# Side-chain changes in an antibody against a VOC domain protein

The target is a VOC domain-containing protein. Its modelled binding site combines a helical surface with neighbouring strands and loops.

Target sequence: MSPDQPQHPHQPQHQPPHPHQPQHPSTPPGGAVRLDHTVVHATDRQVSAEFLAEVLGLAVGAPFGPFLPVDLGNGVTLDFHRQRDEPIQSQHYAFLVPEDAFDVVIGRLESLRVTYYANPDHTGPGRVNHLFGGRGAYFADPDGHNMEIITRTYARP

Starting antibody Fv: VH: EVQLVQSGAEVKKPGESLKISCKGSGYDSTDSNIGWVRQMPGKGLEWMGIINPIFSLKRYSPSFQGQVTISADKSITTAYLQWSSLKASDTAMYYCARKDILENGYFDHWGQGTLVTVSS VL: DIVMTQTPLSSPVTLGQPASISCRSSQSVDDGEGYNDLYWLQQRPGQPPRLLIYEATNRLSGVPDRFSGSGAGTDFTLKISRVEAEDVGVYYCMQDYQYPITFGGGTKVEIK

In silico complex, binder last:
């Protein structure tokens, strides 16, 4: 969360402050901080990139140095990186998808014969959850990363 | 011990269908992609495509897209290469190769080859 | 597509003498972390291809130490320090940096 800036303007014989234009919630001065890209480690970057791209209906881009990119369509890139010498530690990646895309993604998981789960510990196989007023499901990628699709952003304090 | 055993040589006529196989042993099918390579008589190697048998994800070389079908049956650790209508220009040796995606990520084992001869 | 160009097309050598095979890629196959996705295969007469060198410089287990790979980026070399009769065959470079996977045209090594 951006830090708050407490402010009470006083009146009038100063130059009037122009109304600071209405700000978006959580937008700091100078624009919002946004995730630009993140790394997904893989034993085979092509397999892992194509798996997630197929599931989410995205495309695998051309290699960029050690990375094989998948653009999420919102300006964020997943950079699939081949990790050669150490076991891949499972990470969690959650994707917000439109309500009308959720069933399409589930259908692709079924077509690929990838089990999906209601819960993050991979209980509730073949089921979805209805947490936070939306729908959600978990599935493993080829290297055991815990992938999640949700239709509503989690309610956080 | 990893082995790839391909189906036997085939003699066919133009227009006939054909499905050849590559049966793997000594590894878990979840650990491997299977690629297919063509070698025309007296010529070099050409990559045709690759399949991940667990996810049935395929990638074809542009030169072979729409010309052949790559498939797999993970329950018997077998990959297939298939033509719906053979041409004389399909006469070649066809190799399968295993890419181990858990440990090394390169094509470390090759099948013995399947000779396909297409003539009238 | 990354085009792989091998020279020479044929390398007749006297038994026990060295052979050197060049492979050039149309674009870099260096992943930027010190790995080159370049491989060398051997195909003896009547046999399937066999992997010799992975990632440009590493011999696969069981490959004799007379085989060595070198190079980076776009220019690679396979050397056989002392050619033996069993080394007769065709050698191919292959890249796996970018799909489609592509091969060089091959270099035939033969005893003269």
């Amino acid at each position: 969360m951006s830090p708050d800036q407490p402010q009470h303007p006083h009146q009038p014989q100063h130059q009037p402050p122009h109304p600071h234009q209405p700000q978006h919630p959580s937008t700091p001065p100078g624009g919002a901080v946004r995730l630009d890209h993140t790394v997904v480690h893989a034993t085979d970057r092509q397999v892992s990139a194509e798996f997630l791209a197929e599931v989410l209906g995205l495309a695998v881009g051309a290699p960029f140095g050690p990375f094989l990119p998948v653009d999420l369509g919102n300006g964020v890139t997943l950079d699939f990186h081949r990790q050669r010498d150490e076991p891949i530690q499972s990470q969690h990646y959650a994707f917000l998808v439109p309500e009308d895309a959720f069933d399409v993604v589930i259908g692709r998981l079924e077509s690929l014969r990838v089990t999906y789960y209601a819960n993050p510990d991979h209980t509730g196989p073949g089921r979805v959850n209805h947490l936070f007023g939306g729908r959600g499901a978990y599935f493993a990628d080829p290297d055991g990363h815990n992938m999640e699709i949700i239709t509503r952003t989690y309610a956080r304090p | 011990e990893v082995q790839l055993v391909q189906s036997g040589a085939e003699v066919k006529k133009p227009g006939e269908s054909l499905k050849i196989s590559c049966k793997g042993s000594g590894y878990d099918s979840t650990d491997s992609n299977i690629g297919w390579v063509r070698q025309m008589p007296g010529k070099g190697l050409e990559w045709m495509g690759i399949i991940n048998p667990i996810f049935s994800l395929k990638r074809y070389s542009p030169s072979f897209q729409g010309q052949v079908t790559i498939s797999a049956d993970k329950s018997i650790t077998t990959a297939y290469l298939q033509w719906s209508s053979l041409k004389a220009s399909d006469t070649a040796m066809y190799y399968c190769a295993r890419k181990d995606i858990l440990e090394n990520g390169y094509f470390d084992h090759w099948g013995q080859g399947t000779l396909v001869t297409v003539s009238s | 597509d990354i085009v792989m160009t091998q020279t020479p097309l044929s390398s007749p050598v006297t038994l026990g003498q060295p052979a050197s095979i060049s492979c050039r890629s149309s674009q870099s196959v260096d992943d930027g972390e010190g790995y080159n996705d370049l491989y060398w295969l051997q195909q003896r007469p009547g046999q399937p291809p066999r992997l010799l060198i992975y990632e440009a410089t590493n011999r696969l287990s069981g490959v004799p130490d007379r085989f060595s790979g070198s190079g980076a980026g776009t220019d690679f070399t396979l050397k056989i320090s002392r050619v033996e009769a069993e080394d007769v065959g065709v050698y191919y470079c292959m890249q796996d940096y970018q799909y489609p996977i592509t091969f060089g045209g091959g270099t035939k090594v033969e005893i003269k």

Binder residues are marked HC (heavy chain) or LC (light chain), and all others belong to the target. Numbering is sequential along each chain, without an antibody numbering scheme. Every structure and every effect on binding here is computed, not measured. Each variant is built on and compared with the incumbent, the best design so far.

## 1. HC K99E

Q: HC K99, in CDR-H3, forms a salt bridge with target D44. Does HC K99E improve predicted binding, or is it a liability?

A: It's a predicted liability. The variant has no reliable pose, but glutamate probably turns attraction to D44 into repulsion.

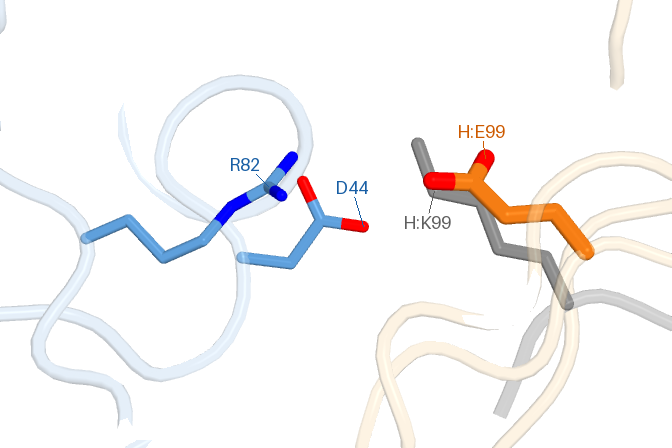
HC K99E beside target D44 and R82, with the old side chain gray, the new one orange and target residues blue. Throughout, dashed lines are the polar contacts of just the one model drawn; some don't hold up in repeat predictions, and the text doesn't count them.

## 2. LC Y97W

Q: LC Y97, in CDR-L3, rests against target P63, makes a backbone hydrogen bond to R45 and hydrogen-bonds to the backbone of G65. Would swapping the incumbent for LC Y97W improve our hit?

A: No, a predicted setback. The new contacts are uncertain. Tryptophan is bulkier and lacks tyrosine's hydroxyl, so it may fit this target loop poorly.

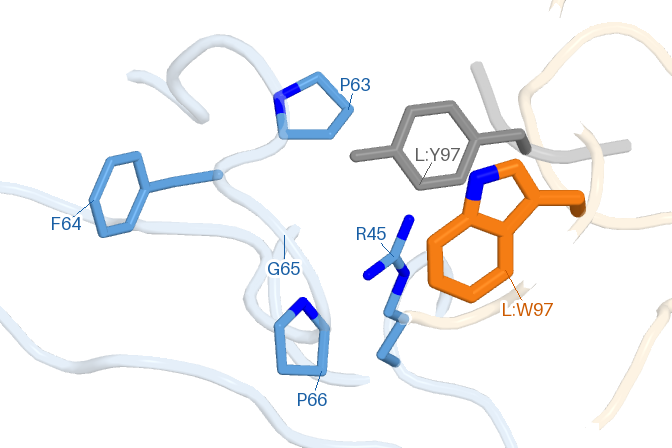
LC Y97W with target R45, P63 and G65.

## 3. LC Y35S

Q: LC Y35, in CDR-L1, lies against target R84. Up, down, or flat: predicted binding after LC Y35S?

A: Down. No dependable pose emerges, but serine is probably too small to replace the ring's broad contact with arginine.

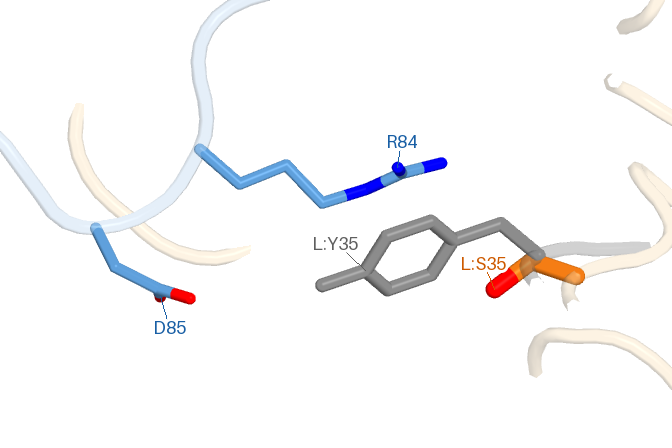
LC Y35S near target R84 and D85.

## 4. LC D31L

Q: LC D31, in CDR-L1, forms a salt bridge with target R84. Does LC D31L help predicted binding, or hurt it?

A: It hurts, and the binder's placement is uncertain. Leucine cannot pair with a charge, though its branched shape could equally be the problem.

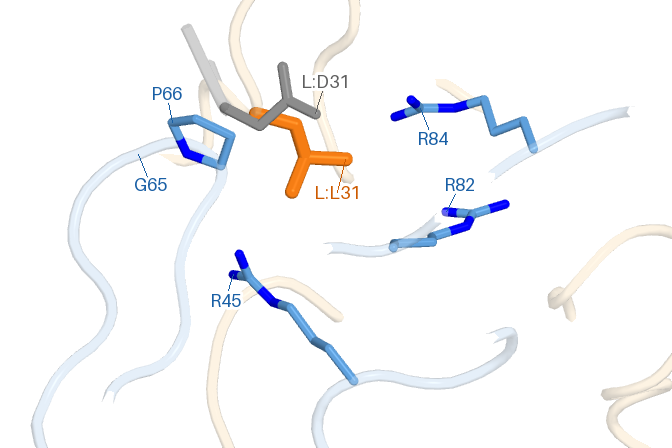
LC D31L with target R45, P66 and R84.

## 5. HC I54Q

Q: HC I54, in CDR-H2, only grazes target L112. Would HC I54Q make a better hit than the incumbent?

A: Yes, a predicted improvement, and the change is carried forward. Glutamine makes no lasting contact with the target, so the contacts do not explain the gain.

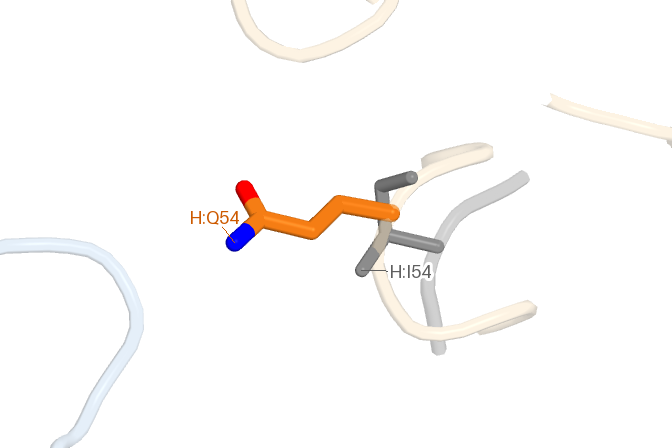
HC I54Q, with no target residue near enough to draw.

## 6. HC L57R + LC E55W

Q: HC L57, in CDR-H2, nestles against target F51, E54 and L112. LC E55, in CDR-L2, forms salt bridges with R82 and R84. Up, down, or flat: predicted binding after HC L57R + LC E55W?

A: Far down, with no trustworthy pose. Placing a charge against nonpolar residues and removing the arginines' acidic partner could each be costly, but their effects cannot be separated.

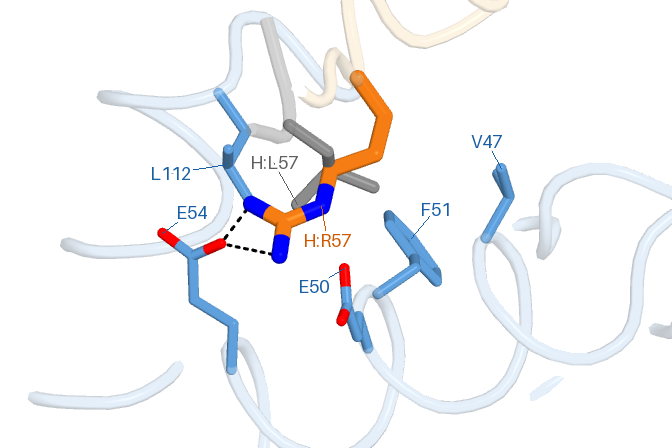
HC L57R with target F51, E54 and L112.

## 7. HC K99Y + LC E33H

Q: HC K99 pairs with target D44, while LC E33, in CDR-L1, touches P66 and H81 and hydrogen-bonds to the latter. Does HC K99Y + LC E33H improve predicted binding, or is it a liability?

A: It's a large predicted liability, and the new contacts are unresolved. Tyrosine cannot keep the salt bridge, and histidine may suit H81 less well than glutamate does. Either or both could be responsible.

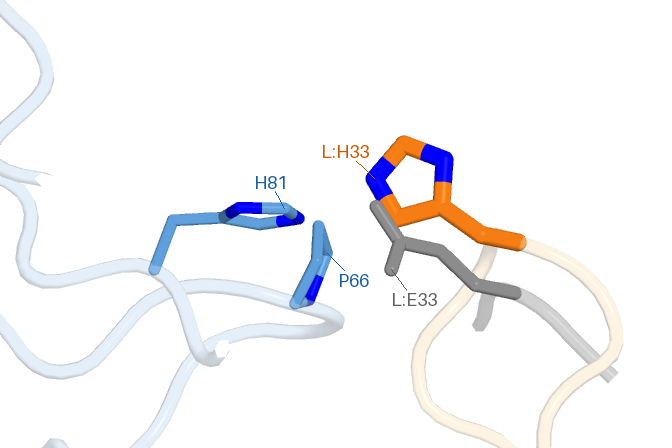
LC E33H beside target P66 and H81.

## 8. LC D31M

Q: LC D31 pairs with target R84 in the incumbent. Would switching to LC D31M improve our hit?

A: No, it's predicted to be a lateral change, so the incumbent stays. Methionine settles against R45, while LC E33 loses its packing with P66 and H81 and LC D37 loses its salt bridge to R84. The flexible side chain may offset these losses in a way leucine cannot.

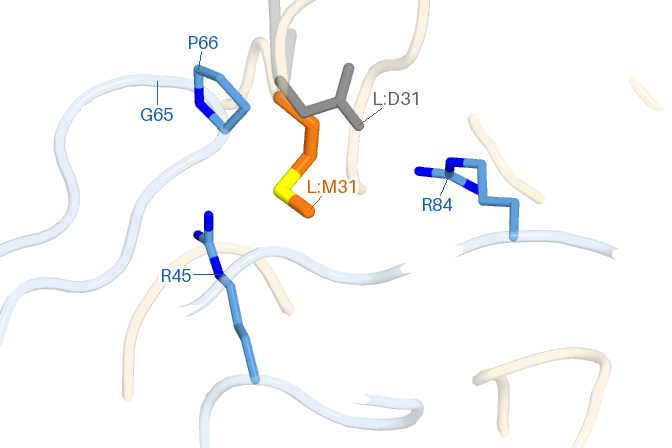
LC D31M with target R45, P66 and R84.

## 9. LC D37L

Q: LC D37, in CDR-L1, also forms a salt bridge with target R84. Up, down, or flat: predicted binding after LC D37L?

A: Up, and this variant becomes the incumbent. Leucine only brushes R84, and LC D31 loses its bridge to that arginine too, but HC E103 gains a backbone hydrogen bond to R82. With LC E55 nearby, R84 may not need so many acidic partners.

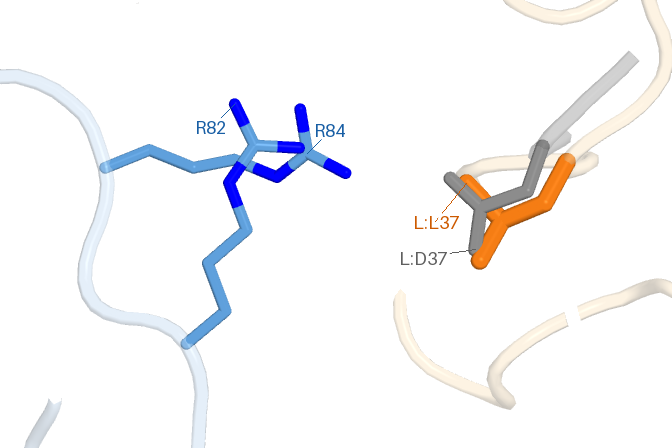
LC D37L near target R82 and R84.

## 10. HC L57F + LC Y35I

Q: HC L57 contacts target F51, E54 and L112, and LC Y35 lies against R84. Is HC L57F + LC Y35I an asset to predicted binding, or a liability?

A: A severe liability in the prediction, which cannot place the binder reliably. Phenylalanine may crowd leucine's space, and isoleucine lacks a flat face for R84. Neither change is isolated here.

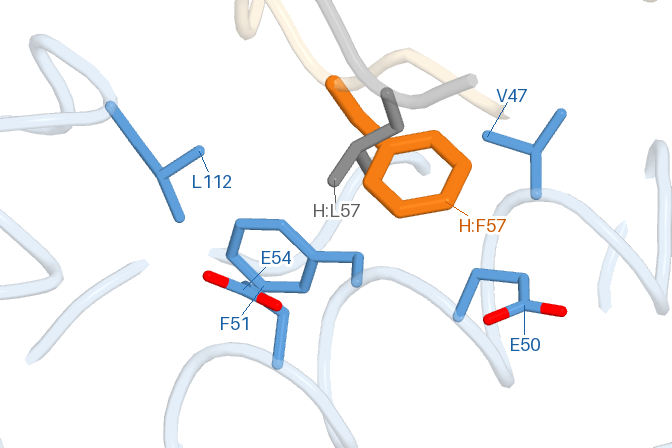
HC L57F with target F51, E54 and L112.

## 11. HC F55D

Q: HC F55, in CDR-H2, sits against target F51, V114 and P142. Would replacing the incumbent with HC F55D improve our hit?

A: No, a major predicted setback. The pose is uncertain, but a short, charged side chain is probably a poor match for this hydrophobic patch.

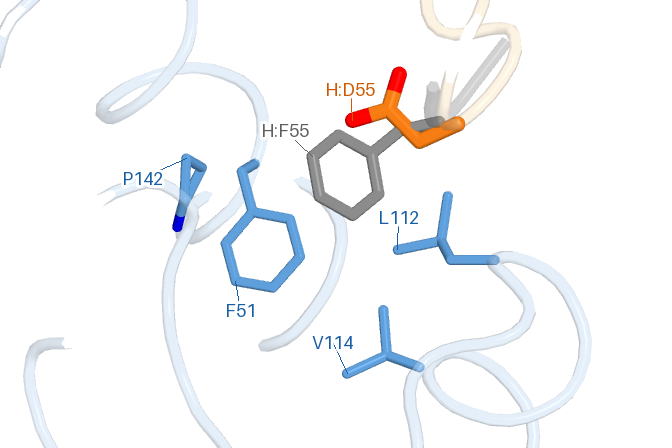
HC F55D, laid onto the earlier design's pose, with target F51, V114 and P142.

## 12. HC F55M

Q: The incumbent still has HC F55 against target F51, V114 and P142. Up, down, or flat: predicted binding after HC F55M?

A: Far down. Methionine reaches F51 and P142 but no longer packs against V114, and HC I101 loses its backbone hydrogen bond to T43. Being hydrophobic seems insufficient without the breadth of a ring.

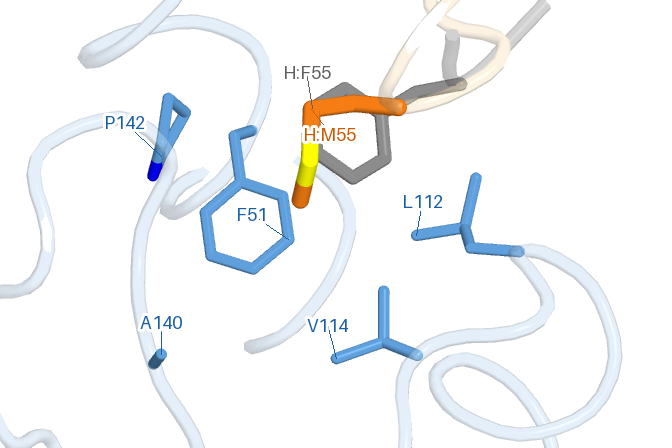
HC F55M with target F51, V114 and P142.

## 13. HC F55Y

Q: Starting from the same HC F55 contacts with target F51, V114 and P142, does HC F55Y improve predicted binding, or is it a liability?

A: It improves predicted binding and is kept. Tyrosine preserves these contacts, consistent with a preference for an aromatic ring. They do not reveal why the added hydroxyl helps.

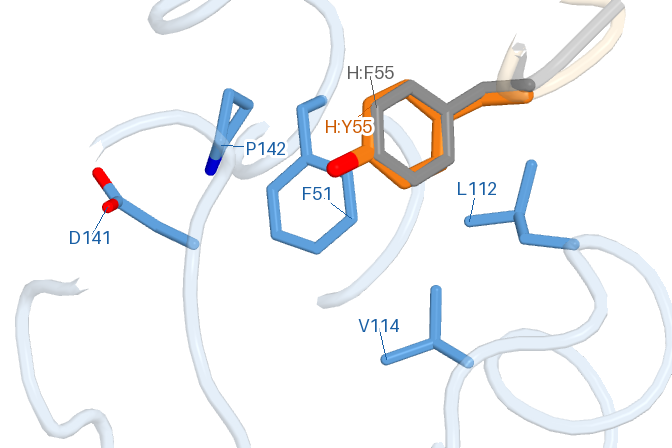
HC F55Y with target F51, V114 and P142.

## 14. HC G105N + LC Y99L

Q: HC G105, in CDR-H3, scarcely reaches target R82, and LC Y99, in CDR-L3, leans on Q46. Would swapping the incumbent for HC G105N + LC Y99L improve our hit?

A: Yes, a predicted improvement, and both changes are carried forward. Asparagine hydrogen-bonds to D44 and lies against R82, while leucine keeps the Q46 contact. LC D31 regains its bridge to R84, and HC N104 loses its backbone hydrogen bond to R82. The new polar contacts may help, but neither change can be credited alone.

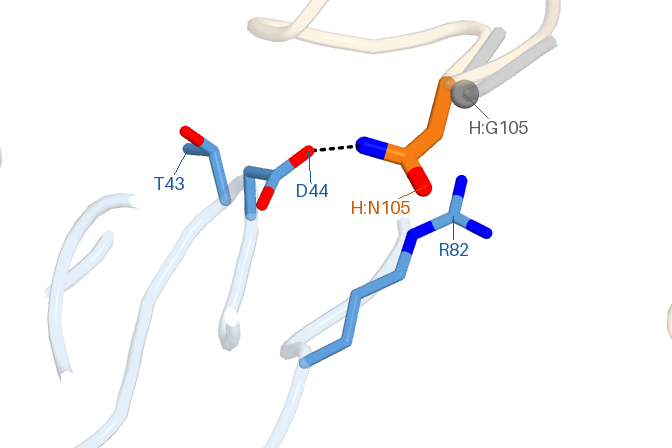
HC G105N with target T43, D44 and R82.

## 15. HC L102K + LC L60E

Q: HC L102, in CDR-H3, grazes target T43, while LC L60, in CDR-L2, has no consistent target contact. Up, down, or flat: predicted binding after HC L102K + LC L60E?

A: Flat, so the incumbent stays. Lysine only skims T43 and P142, and glutamate finds no stable partner on the target, although HC N104 recovers its backbone hydrogen bond to R82. Both new charges are probably too peripheral to matter much.

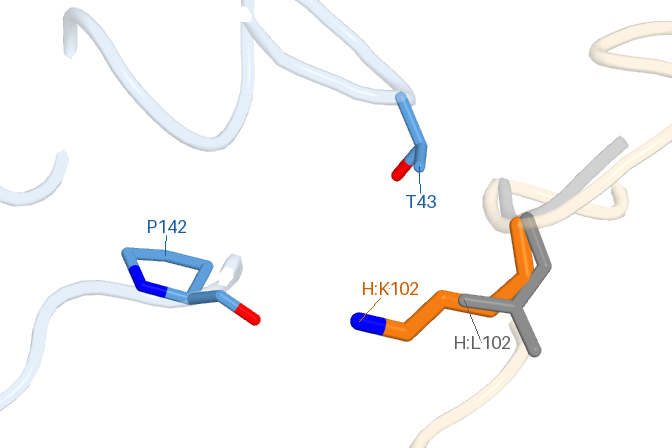
HC L102K near target T43 and P142.

## 16. HC L102F

Q: HC L102 still makes only light contact with target T43. Does HC L102F improve predicted binding, or is it a liability?

A: It's a predicted liability. Phenylalanine packs against T43, but the salt bridge between HC K99 and D44 disappears. The ring may shift the loop at the expense of a more valuable interaction.

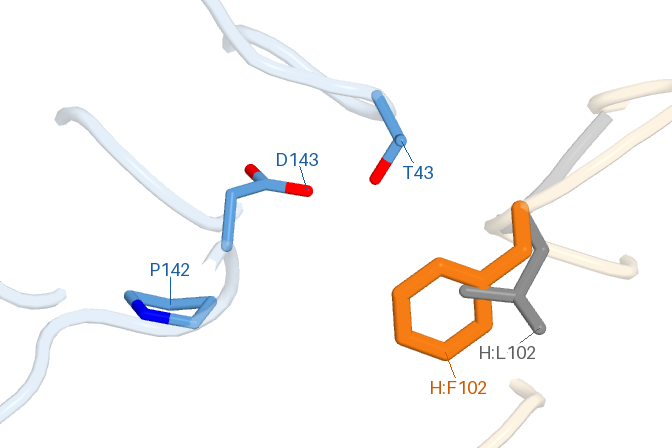
HC L102F with target T43, P142 and D143.

## 17. HC N105K

Q: HC N105 hydrogen-bonds to target D44 and rests against R82. Would trading the incumbent for HC N105K improve our hit?

A: No, a predicted setback. Lysine holds no steady contact, and the backbone hydrogen bonds from HC I101 to T43 and HC E103 to R82 are lost. HC N33 gains a hydrogen bond to D44, HC N52 meets V47 and HC I101 packs against T43, apparently without compensating. A long, positive side chain probably sits badly beside R82.

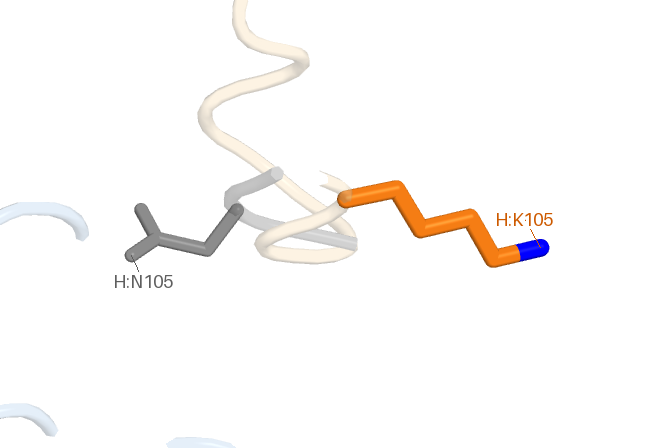
HC N105K, with the old binder laid onto the new pose and no target residue near enough to draw.

## The best design

The overall best is variant 14, carrying HC I54Q + HC F55Y + HC G105N + LC D37L + LC Y99L. Its predicted binding is far better than that of the starting design, and its interface is modelled with confidence.

Final sequence: VH: EVQLVQSGAEVKKPGESLKISCKGSGYDSTDSNIGWVRQMPGKGLEWMGIINPQYSLKRYSPSFQGQVTISADKSITTAYLQWSSLKASDTAMYYCARKDILENNYFDHWGQGTLVTVSS VL: DIVMTQTPLSSPVTLGQPASISCRSSQSVDDGEGYNLLYWLQQRPGQPPRLLIYEATNRLSGVPDRFSGSGAGTDFTLKISRVEAEDVGVYYCMQDYQLPITFGGGTKVEIK

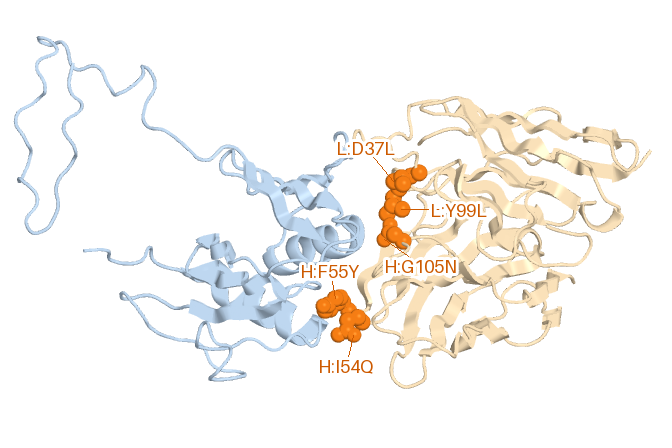
The final complex, with the target pale blue, the binder pale orange and side chains that differ from the start as orange spheres.

## What this target wants from a binder

On the hydrophobic patch of target F51, V114 and P142, the predictions favor an aromatic ring at HC 55, with tyrosine the best of those tried. Nearby, HC L57 covers F51 and L112, HC R59 pairs with E50, and glutamine is preferred to isoleucine at the outlying HC 54.

Around target D44, they favor lysine at HC 99 and a compact, neutral hydrogen-bonding partner, asparagine, at HC 105. HC I101 adds packing and a backbone hydrogen bond to T43.

Target R82 and R84 are met by the acidic LC E55, with the ring of LC Y35 against R84. Not every salt bridge appears necessary: leucine is preferred at LC 37, and LC 31 tolerates methionine, though not leucine. LC E33 engages H81, LC Y97 fits the loop at P63 and G65, and leucine suffices at LC 99 against Q46.

The predictions argue against losing the rings at HC 55 or LC 35, reversing the charge at HC 99, and placing tryptophan at LC 97, phenylalanine at HC 102 or lysine at HC 105. They also suggest keeping HC L57, LC E33 and LC E55, though that evidence comes only from paired changes.